Mutating a nanobody against a Paenibacillus group-specific protein

The nanobody covers a surface of the target, a group-specific protein from Paenibacillus, made of helices and neighboring loops. Aromatic and other nonpolar side chains lie there among acidic and polar ones.

Target sequence: MFHPTIFDNLKVALENIIYDLDNLDSQVLVTGREDILNMADMSRSISIMFEPVPAEGISAEVCLQASLKDLAAELLETPGEEPGCHLTLRFYIQICEEKQTCSAIEKLLYDIWNLHLPPVQILSHHFGDAPGIVNNKIEIAFPQQINENNMSDLPDMVEHMLITIKKLAPFSKA

Starting nanobody: DVQLQESGGGLVQAGGSLRLSCAASGSKSSIFIMGWWRQAPGKEREFVARIVKGIDTLLADSVKGRFTISIDSAENTLALQMNRLKPEDTAVYYCFAKGDGDYWGQGTQVTVSS

Backbone model:
């Protein structure tokens, strides 16, 4: 029942890249995977979660999402529409809950990724956790969609994520 | 280490075009982000454009609609197409790249005569 879409081809490319780093090179450990169809808006997403070997107390996620509009444009071959996928990168790190720490991380990410939109930092903790240490879910979203023309650049993207983890490591309290 | 070699600078009349190139060589580290900064005489270095390979481009407001940035990912060769050049575009243009560190070229002169 299934024709390969832009989403499916990019998903396989990301899986191959990241799992090869785990299985063949032992540079990362894959720690999770989610392949989701959201029935509420008919969107599709794949997330692959991984951490470096040796561990740095930081994990990363590549999230690829196709909207109903993008899937429909591809299937209907709508003229003038250029379907693609949205790419979100995430990093998970425990930090000191200080304004200066989050500001320093923001400046670092601007430098590493040359961003024009601020990264989102979502701070959280469980009731009863030690005071002053929080989980930080860092999100970097790109406004441009990607497609199959971008497949050859995905290995360099994952390498840059590993560089990002190394540069974030001094902030880690894990 | 990454080495950056710029080319394509020169003298051009206002309204003309130039194409700058930057070739990255050296280290096995992947180069994922490349771009251009420029410095006019007596002024601070300013951002012109950058590309995140395969993902995103960004141009300074002063050059949007006139400049186009592109990259040959296989050769790590960056290009800046500059159209409808103005005298205020006169500057030394520096290539930069980001990988495991920051890398800069030596610059190429662009001069736009009125």

Numbering is sequential along each chain and follows no antibody scheme. At the start, the nanobody's CDR1 loop lies against target W113 and the helical stretch from D156 to H160. CDR2 reaches target N114, H116, F142 to Q144 and N150 to M157, while CDR3 meets target D111. All structures and binding effects described here are computed, not measured in a laboratory. Each trial mutates the current lead, initially the starting nanobody, and is compared with it.

Trial 1. R to M at position 50, in CDR2, greatly reduces predicted binding. The arginine rests against target N114 and hydrogen-bonds to its backbone. Methionine cannot donate that bond, which may explain the loss, but the mutant has no reliable modelled pose to confirm it. The starting design remains the lead.

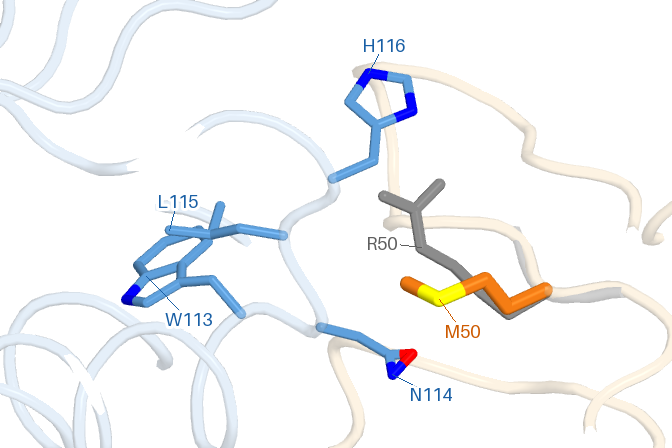
R to M at position 50 near target W113, N114 and H116, with the variant laid onto the earlier pose and the old side chain gray, the new one orange and target residues blue. Dashes in these pictures mark polar contacts in a single prediction; only those that persist from model to model count as bonds in the text.

Trial 2. F to Y at position 32, in CDR1, is predicted to be severely damaging. The phenylalanine nestles among target W113, D156, M157 and H160. The mutant cannot be placed with confidence, but a plausible reading is that this site has no room or partner for the added hydroxyl. Phenylalanine stays.

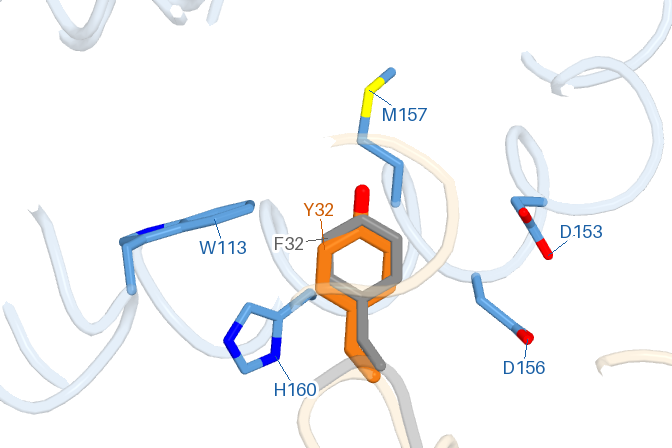
F to Y at position 32, with target W113, D156, M157 and H160.

Trial 3. V to E at position 52, in CDR2, is combined with G to E at position 99, in CDR3, and predicted affinity is far lower. The valine only grazes target W113, and the glycine target H160, I163 and K167. Adding negative charge near an acidic surface may be costly, but the pose is uncertain and neither mutation can be singled out. Both are dropped.

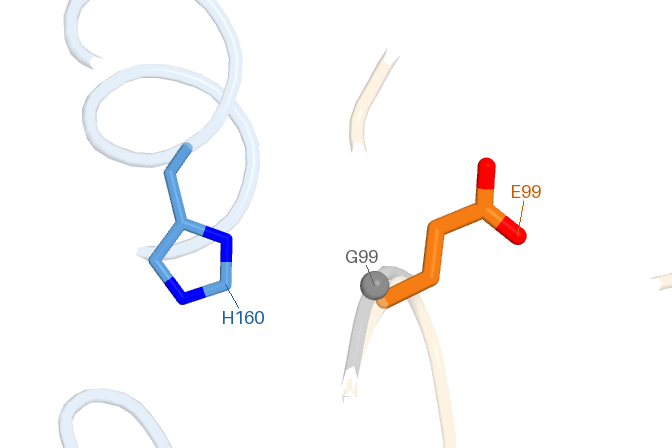
G to E at position 99 near target H160, with the variant laid onto the earlier pose.

Trial 4. G to L at position 54, in CDR2, greatly improves predicted binding. The glycine offers only backbone hydrogen bonds to target N150 and D153. Leucine trades these for close contact with both residues and with target F142 and M157, probably filling vacant nonpolar space. Nearby, nanobody I55 shifts from target L87 to P143, and nanobody D56 gains a hydrogen bond to target H116. This design becomes the current lead.

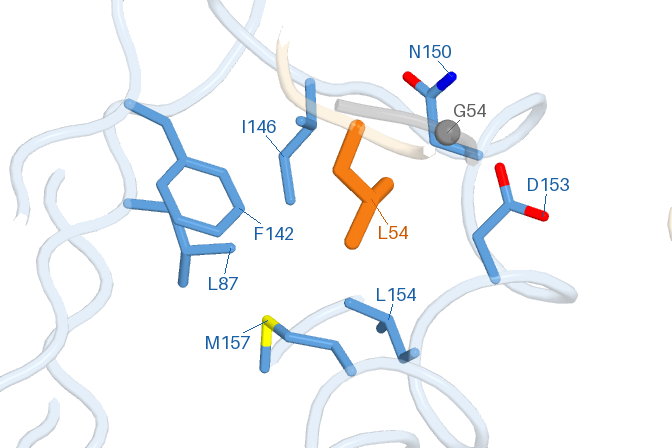
G to L at position 54, with target F142, N150, D153 and M157.

Trial 5. F to Q at position 32, together with I to Q at position 55 in CDR2, is expected to hurt binding badly. The phenylalanine sits in the patch around target W113 and M157, and the isoleucine leans on target F142 and P143. Polar amides probably suit these surfaces poorly, although no dependable pose emerges and the two effects cannot be separated. The lead stands.

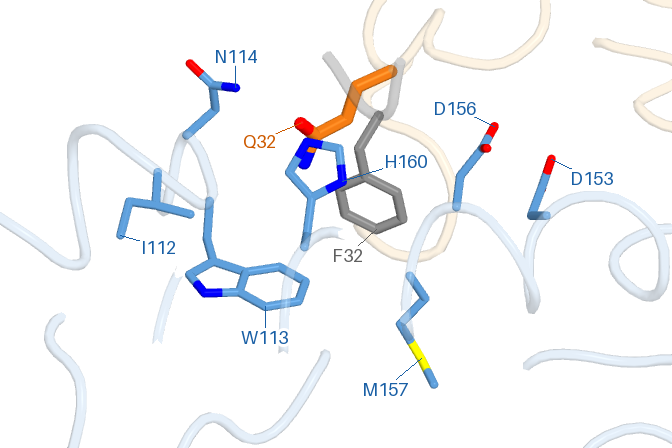
F to Q at position 32, with target W113, D156, M157 and H160.

Trial 6. With L to R at position 54, predicted affinity is lower. Arginine forms a salt bridge with target D153 and hydrogen bonds to target S152 and the backbone of N149, while its own backbone bonds to N150 and D153. However, it gives up leucine's contact with target F142 and M157, which seems to be worth more than the new polar bonds. Leucine is retained.

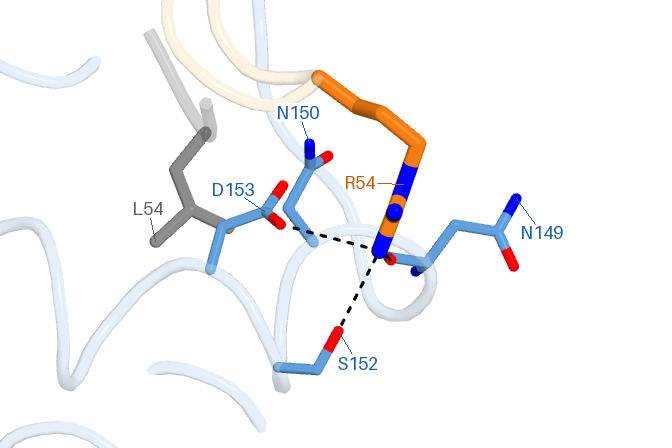
L to R at position 54 near target N149, N150, S152 and D153, with the old binder laid onto the new pose.

Trial 7. I to F at position 31, in CDR1, is predicted to be advantageous. Either side chain merely brushes target D156, and the only other change is that nanobody framework residue S73 loses its hydrogen bond to target D153. The contacts do not explain the gain. The mutation joins L54 in the current lead.

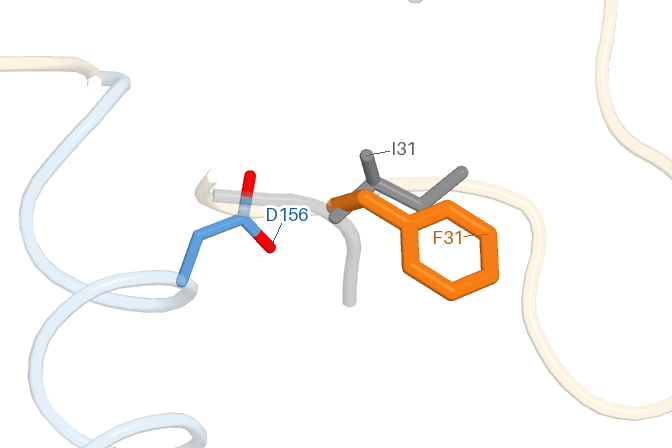
I to F at position 31, with target D156.

Trial 8. D to S at position 100, in CDR3, leaves predicted binding essentially unchanged. Both residues hydrogen-bond to target K167 through their backbone, so the acidic side chain appears dispensable. With nothing gained, the lead keeps aspartate.

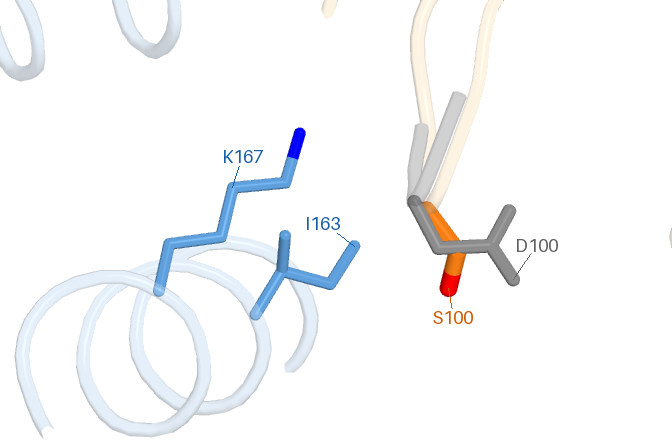
D to S at position 100, with target I163 and K167.

Trial 9. K to T at position 53, in CDR2, paired with D to N at position 100, sharply reduces predicted binding. The lysine lies along target D153 and forms a salt bridge with target D156, which threonine cannot do. Since position 100 accepts serine, losing the lysine is the likelier cause, though the pair yields no trustworthy pose and does not isolate it. Neither mutation is kept.

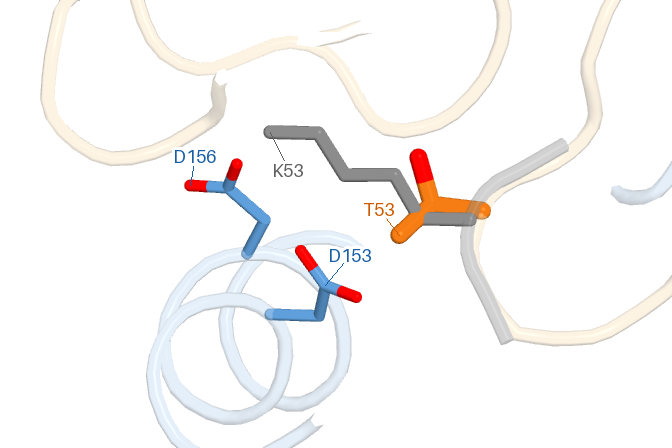
K to T at position 53, with target D153 and D156.

Trial 10. D to Q at position 56, in CDR2, is predicted to be tolerated, with no clear gain. The aspartate's hydrogen bond to target H116 gives way to one from glutamine to the backbone of target N114, and nanobody R50 settles against N114. This looks like an even exchange, and the lead stays as it is.

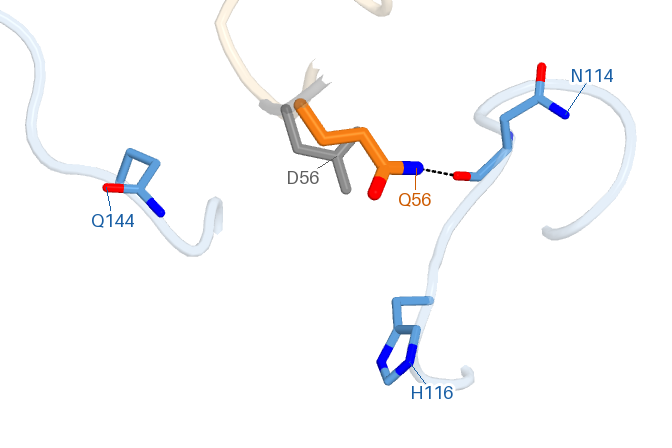
D to Q at position 56, with target N114, H116 and Q144.

Trial 11. L to Q at position 54 is expected to hurt binding. Glutamine hydrogen-bonds to target D153 and the backbone of N149, but lacks the contacts that leucine makes in the current lead with target F142, I146 and M157. As with arginine, polar bonds seem a poor substitute for covering nonpolar surface. Leucine stays.

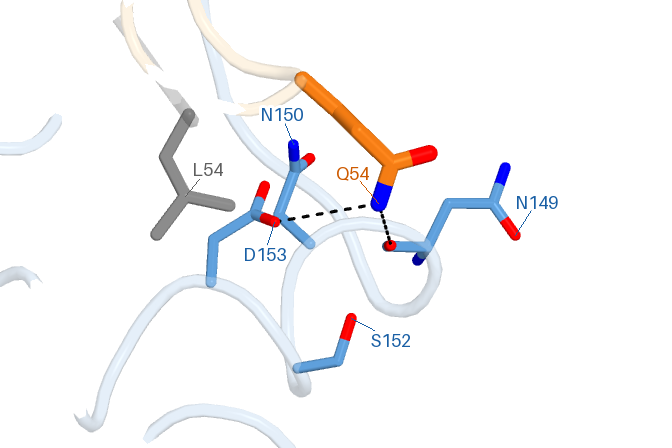
L to Q at position 54 near target N149, N150, S152 and D153, with the old binder laid onto the new pose.

Trial 12. After G to Y at position 99, predicted affinity is about the same. Glycine hardly reaches target I163 and K167, whereas tyrosine lies against target E159 and I163 and hydrogen-bonds to E159. There is room for a ring here, but the added contacts bring no evident benefit, and the mutation is not adopted.

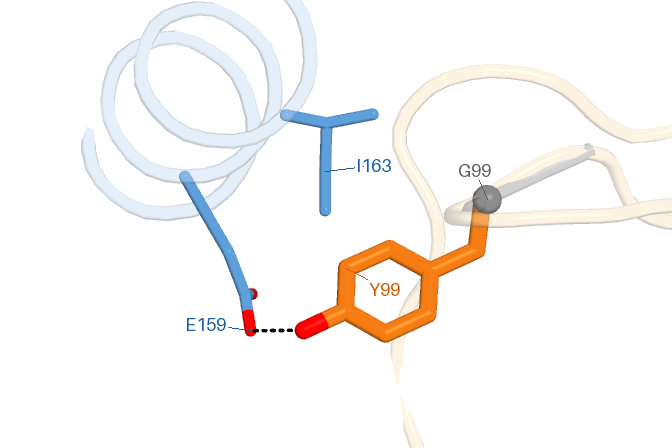
G to Y at position 99, with target E159 and I163.

Trial 13. F to L at position 32 makes little difference to predicted binding. Leucine preserves the contacts with target W113, D156, M157 and H160, losing only the one that phenylalanine makes with target F142 in the current lead. Nanobody I33 also comes against target H160. The site apparently needs a nonpolar side chain, though not necessarily an aromatic one. The lead keeps phenylalanine.

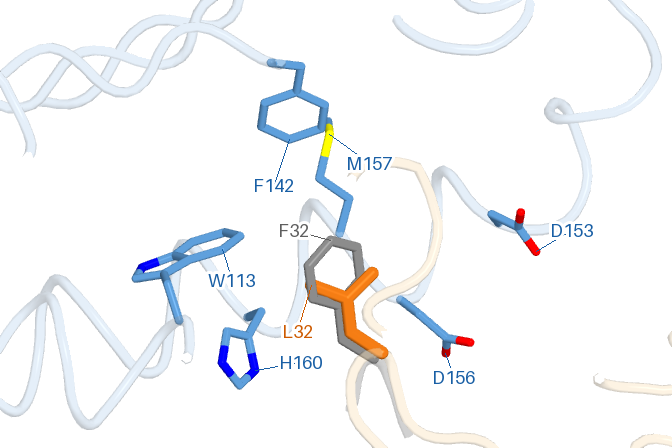
F to L at position 32, with target W113, F142, D156, M157 and H160.

Trial 14. For F to E at position 32, predicted affinity is much lower. No convincing pose is found, but in phenylalanine's place a carboxylate would sit among target W113, F142 and M157, close to the like charge of target D156. This fits the apparent preference for a wholly nonpolar side chain, and the mutation is discarded.

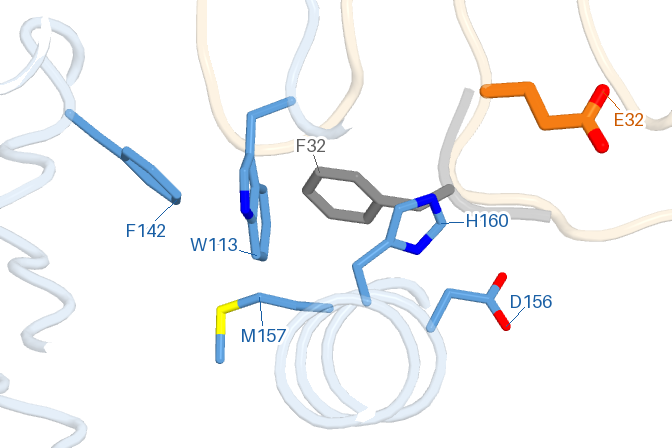
F to E at position 32, with target W113, F142, D156, M157 and H160.

Trial 15. F to K at position 31, along with K to Y at position 98 in CDR3, reduces predicted binding. Position 31 still only skims target D156. Tyrosine at 98 keeps the contact with target I112 and reaches target H160 and K167, but forfeits the salt bridge with target D111. Nanobody S30 also moves its hydrogen bond from target D156 to H160. Losing either F31 or the salt bridge could be responsible, and the lead keeps both.

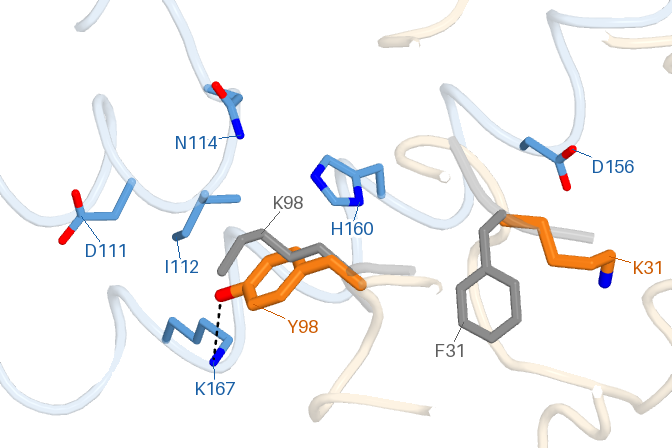
K to Y at position 98 and F to K at position 31, with target D111, I112, D156, H160 and K167.

Trial 16. I to M at position 55 is predicted to be neutral. Methionine maintains isoleucine's contacts with target F142 and P143 and extends to target W113. Either nonpolar side chain seems to cover this surface adequately, so isoleucine remains.

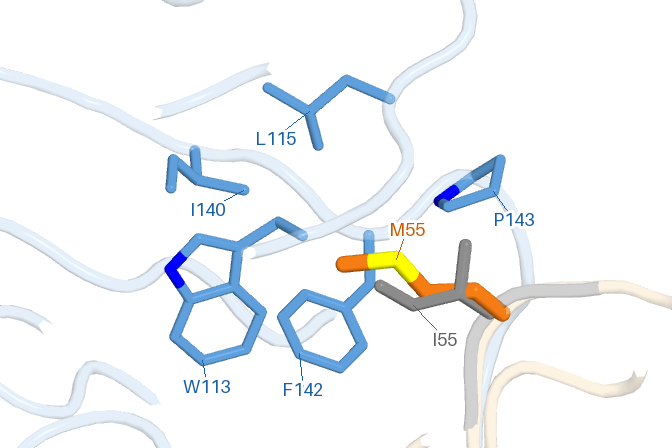
I to M at position 55, with target W113, F142 and P143.

Trial 17. K to P at position 53 is predicted to be highly damaging. Proline still touches target D153, but the salt bridge with target D156 is gone. Together with the threonine-containing pair, this suggests that the positive charge matters, although proline may also strain the loop. Lysine is retained.

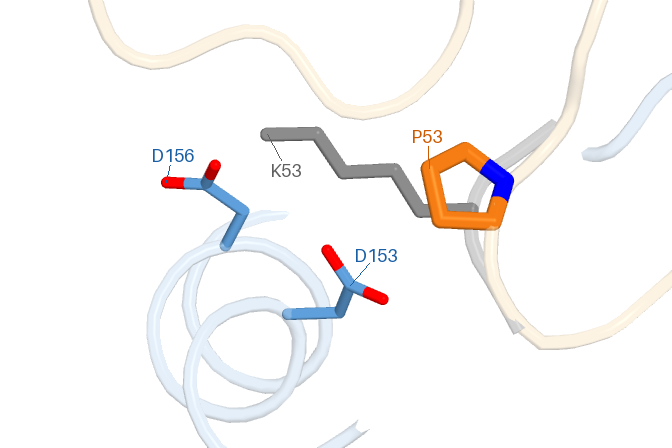
K to P at position 53, with target D153 and D156.

Trial 18. D to Q at position 56 and L to D at position 58, both in CDR2, together improve predicted binding. Glutamine again bonds to the backbone of target N114, and now also rests against target H116. Aspartate at 58 replaces a leucine with no stable contact in the lead and takes over the hydrogen bond to H116 from position 56. Because the glutamine alone is neutral, the gain probably comes from D58, by itself or in partnership with Q56. Both are carried forward.

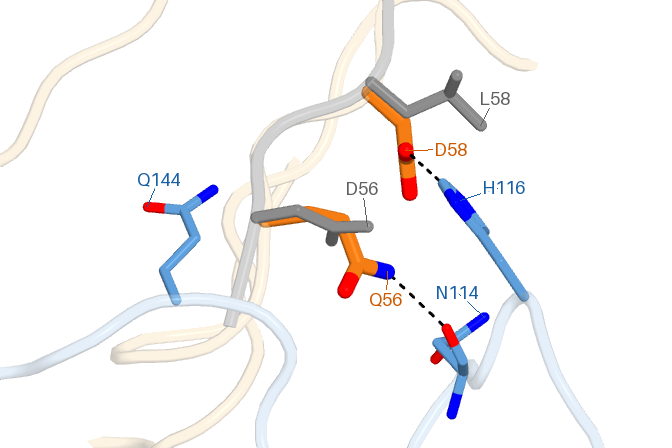
D to Q at position 56 and L to D at position 58, with target N114, H116 and Q144.

The best design overall is that of trial 18, which carries I to F at position 31, G to L at position 54, D to Q at position 56 and L to D at position 58. Its modelled interface is confident, and its predicted binding is far better than that of the starting nanobody.

Final nanobody: DVQLQESGGGLVQAGGSLRLSCAASGSKSSFFIMGWWRQAPGKEREFVARIVKLIQTDLADSVKGRFTISIDSAENTLALQMNRLKPEDTAVYYCFAKGDGDYWGQGTQVTVSS

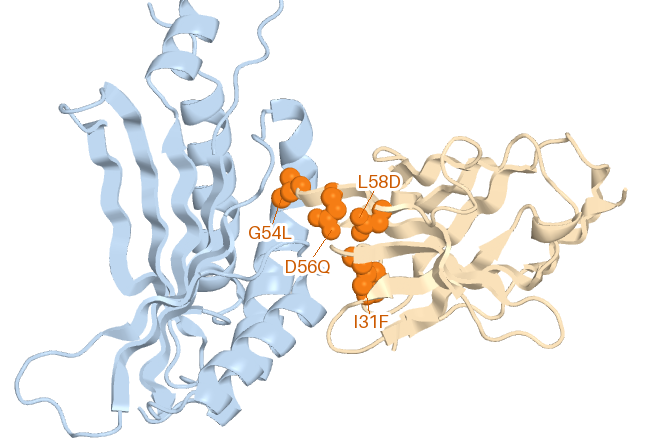
The whole final complex, with the target pale blue, the nanobody pale orange and the side chains that differ from the start as orange spheres.

Against this target, the predictions favor a nonpolar center with specific polar contacts around it. Nanobody position 32 does best with phenylalanine or leucine against target W113 and M157, position 54 with leucine against target F142 and M157, and position 55 with isoleucine or methionine on target F142 and P143. Around these, the predictions favor nanobody K53 paired with target D156, R50 beside target N114, and Q56 with D58 to engage target N114 and H116. Phenylalanine is preferred at position 31 for reasons the contacts leave open, and K98 near target D111 is worth keeping, though it is never mutated alone.

The changes to avoid, by these predictions, are polar or charged side chains at positions 32 and 54, even a single added hydroxyl at 32, the loss of R50 or K53, and glutamates at 52 and 99 together. Extra contacts are not enough in themselves: tyrosine at 99 leaves predicted affinity unchanged, and hydrogen bonds gained at the expense of nonpolar contact at 54 lower it.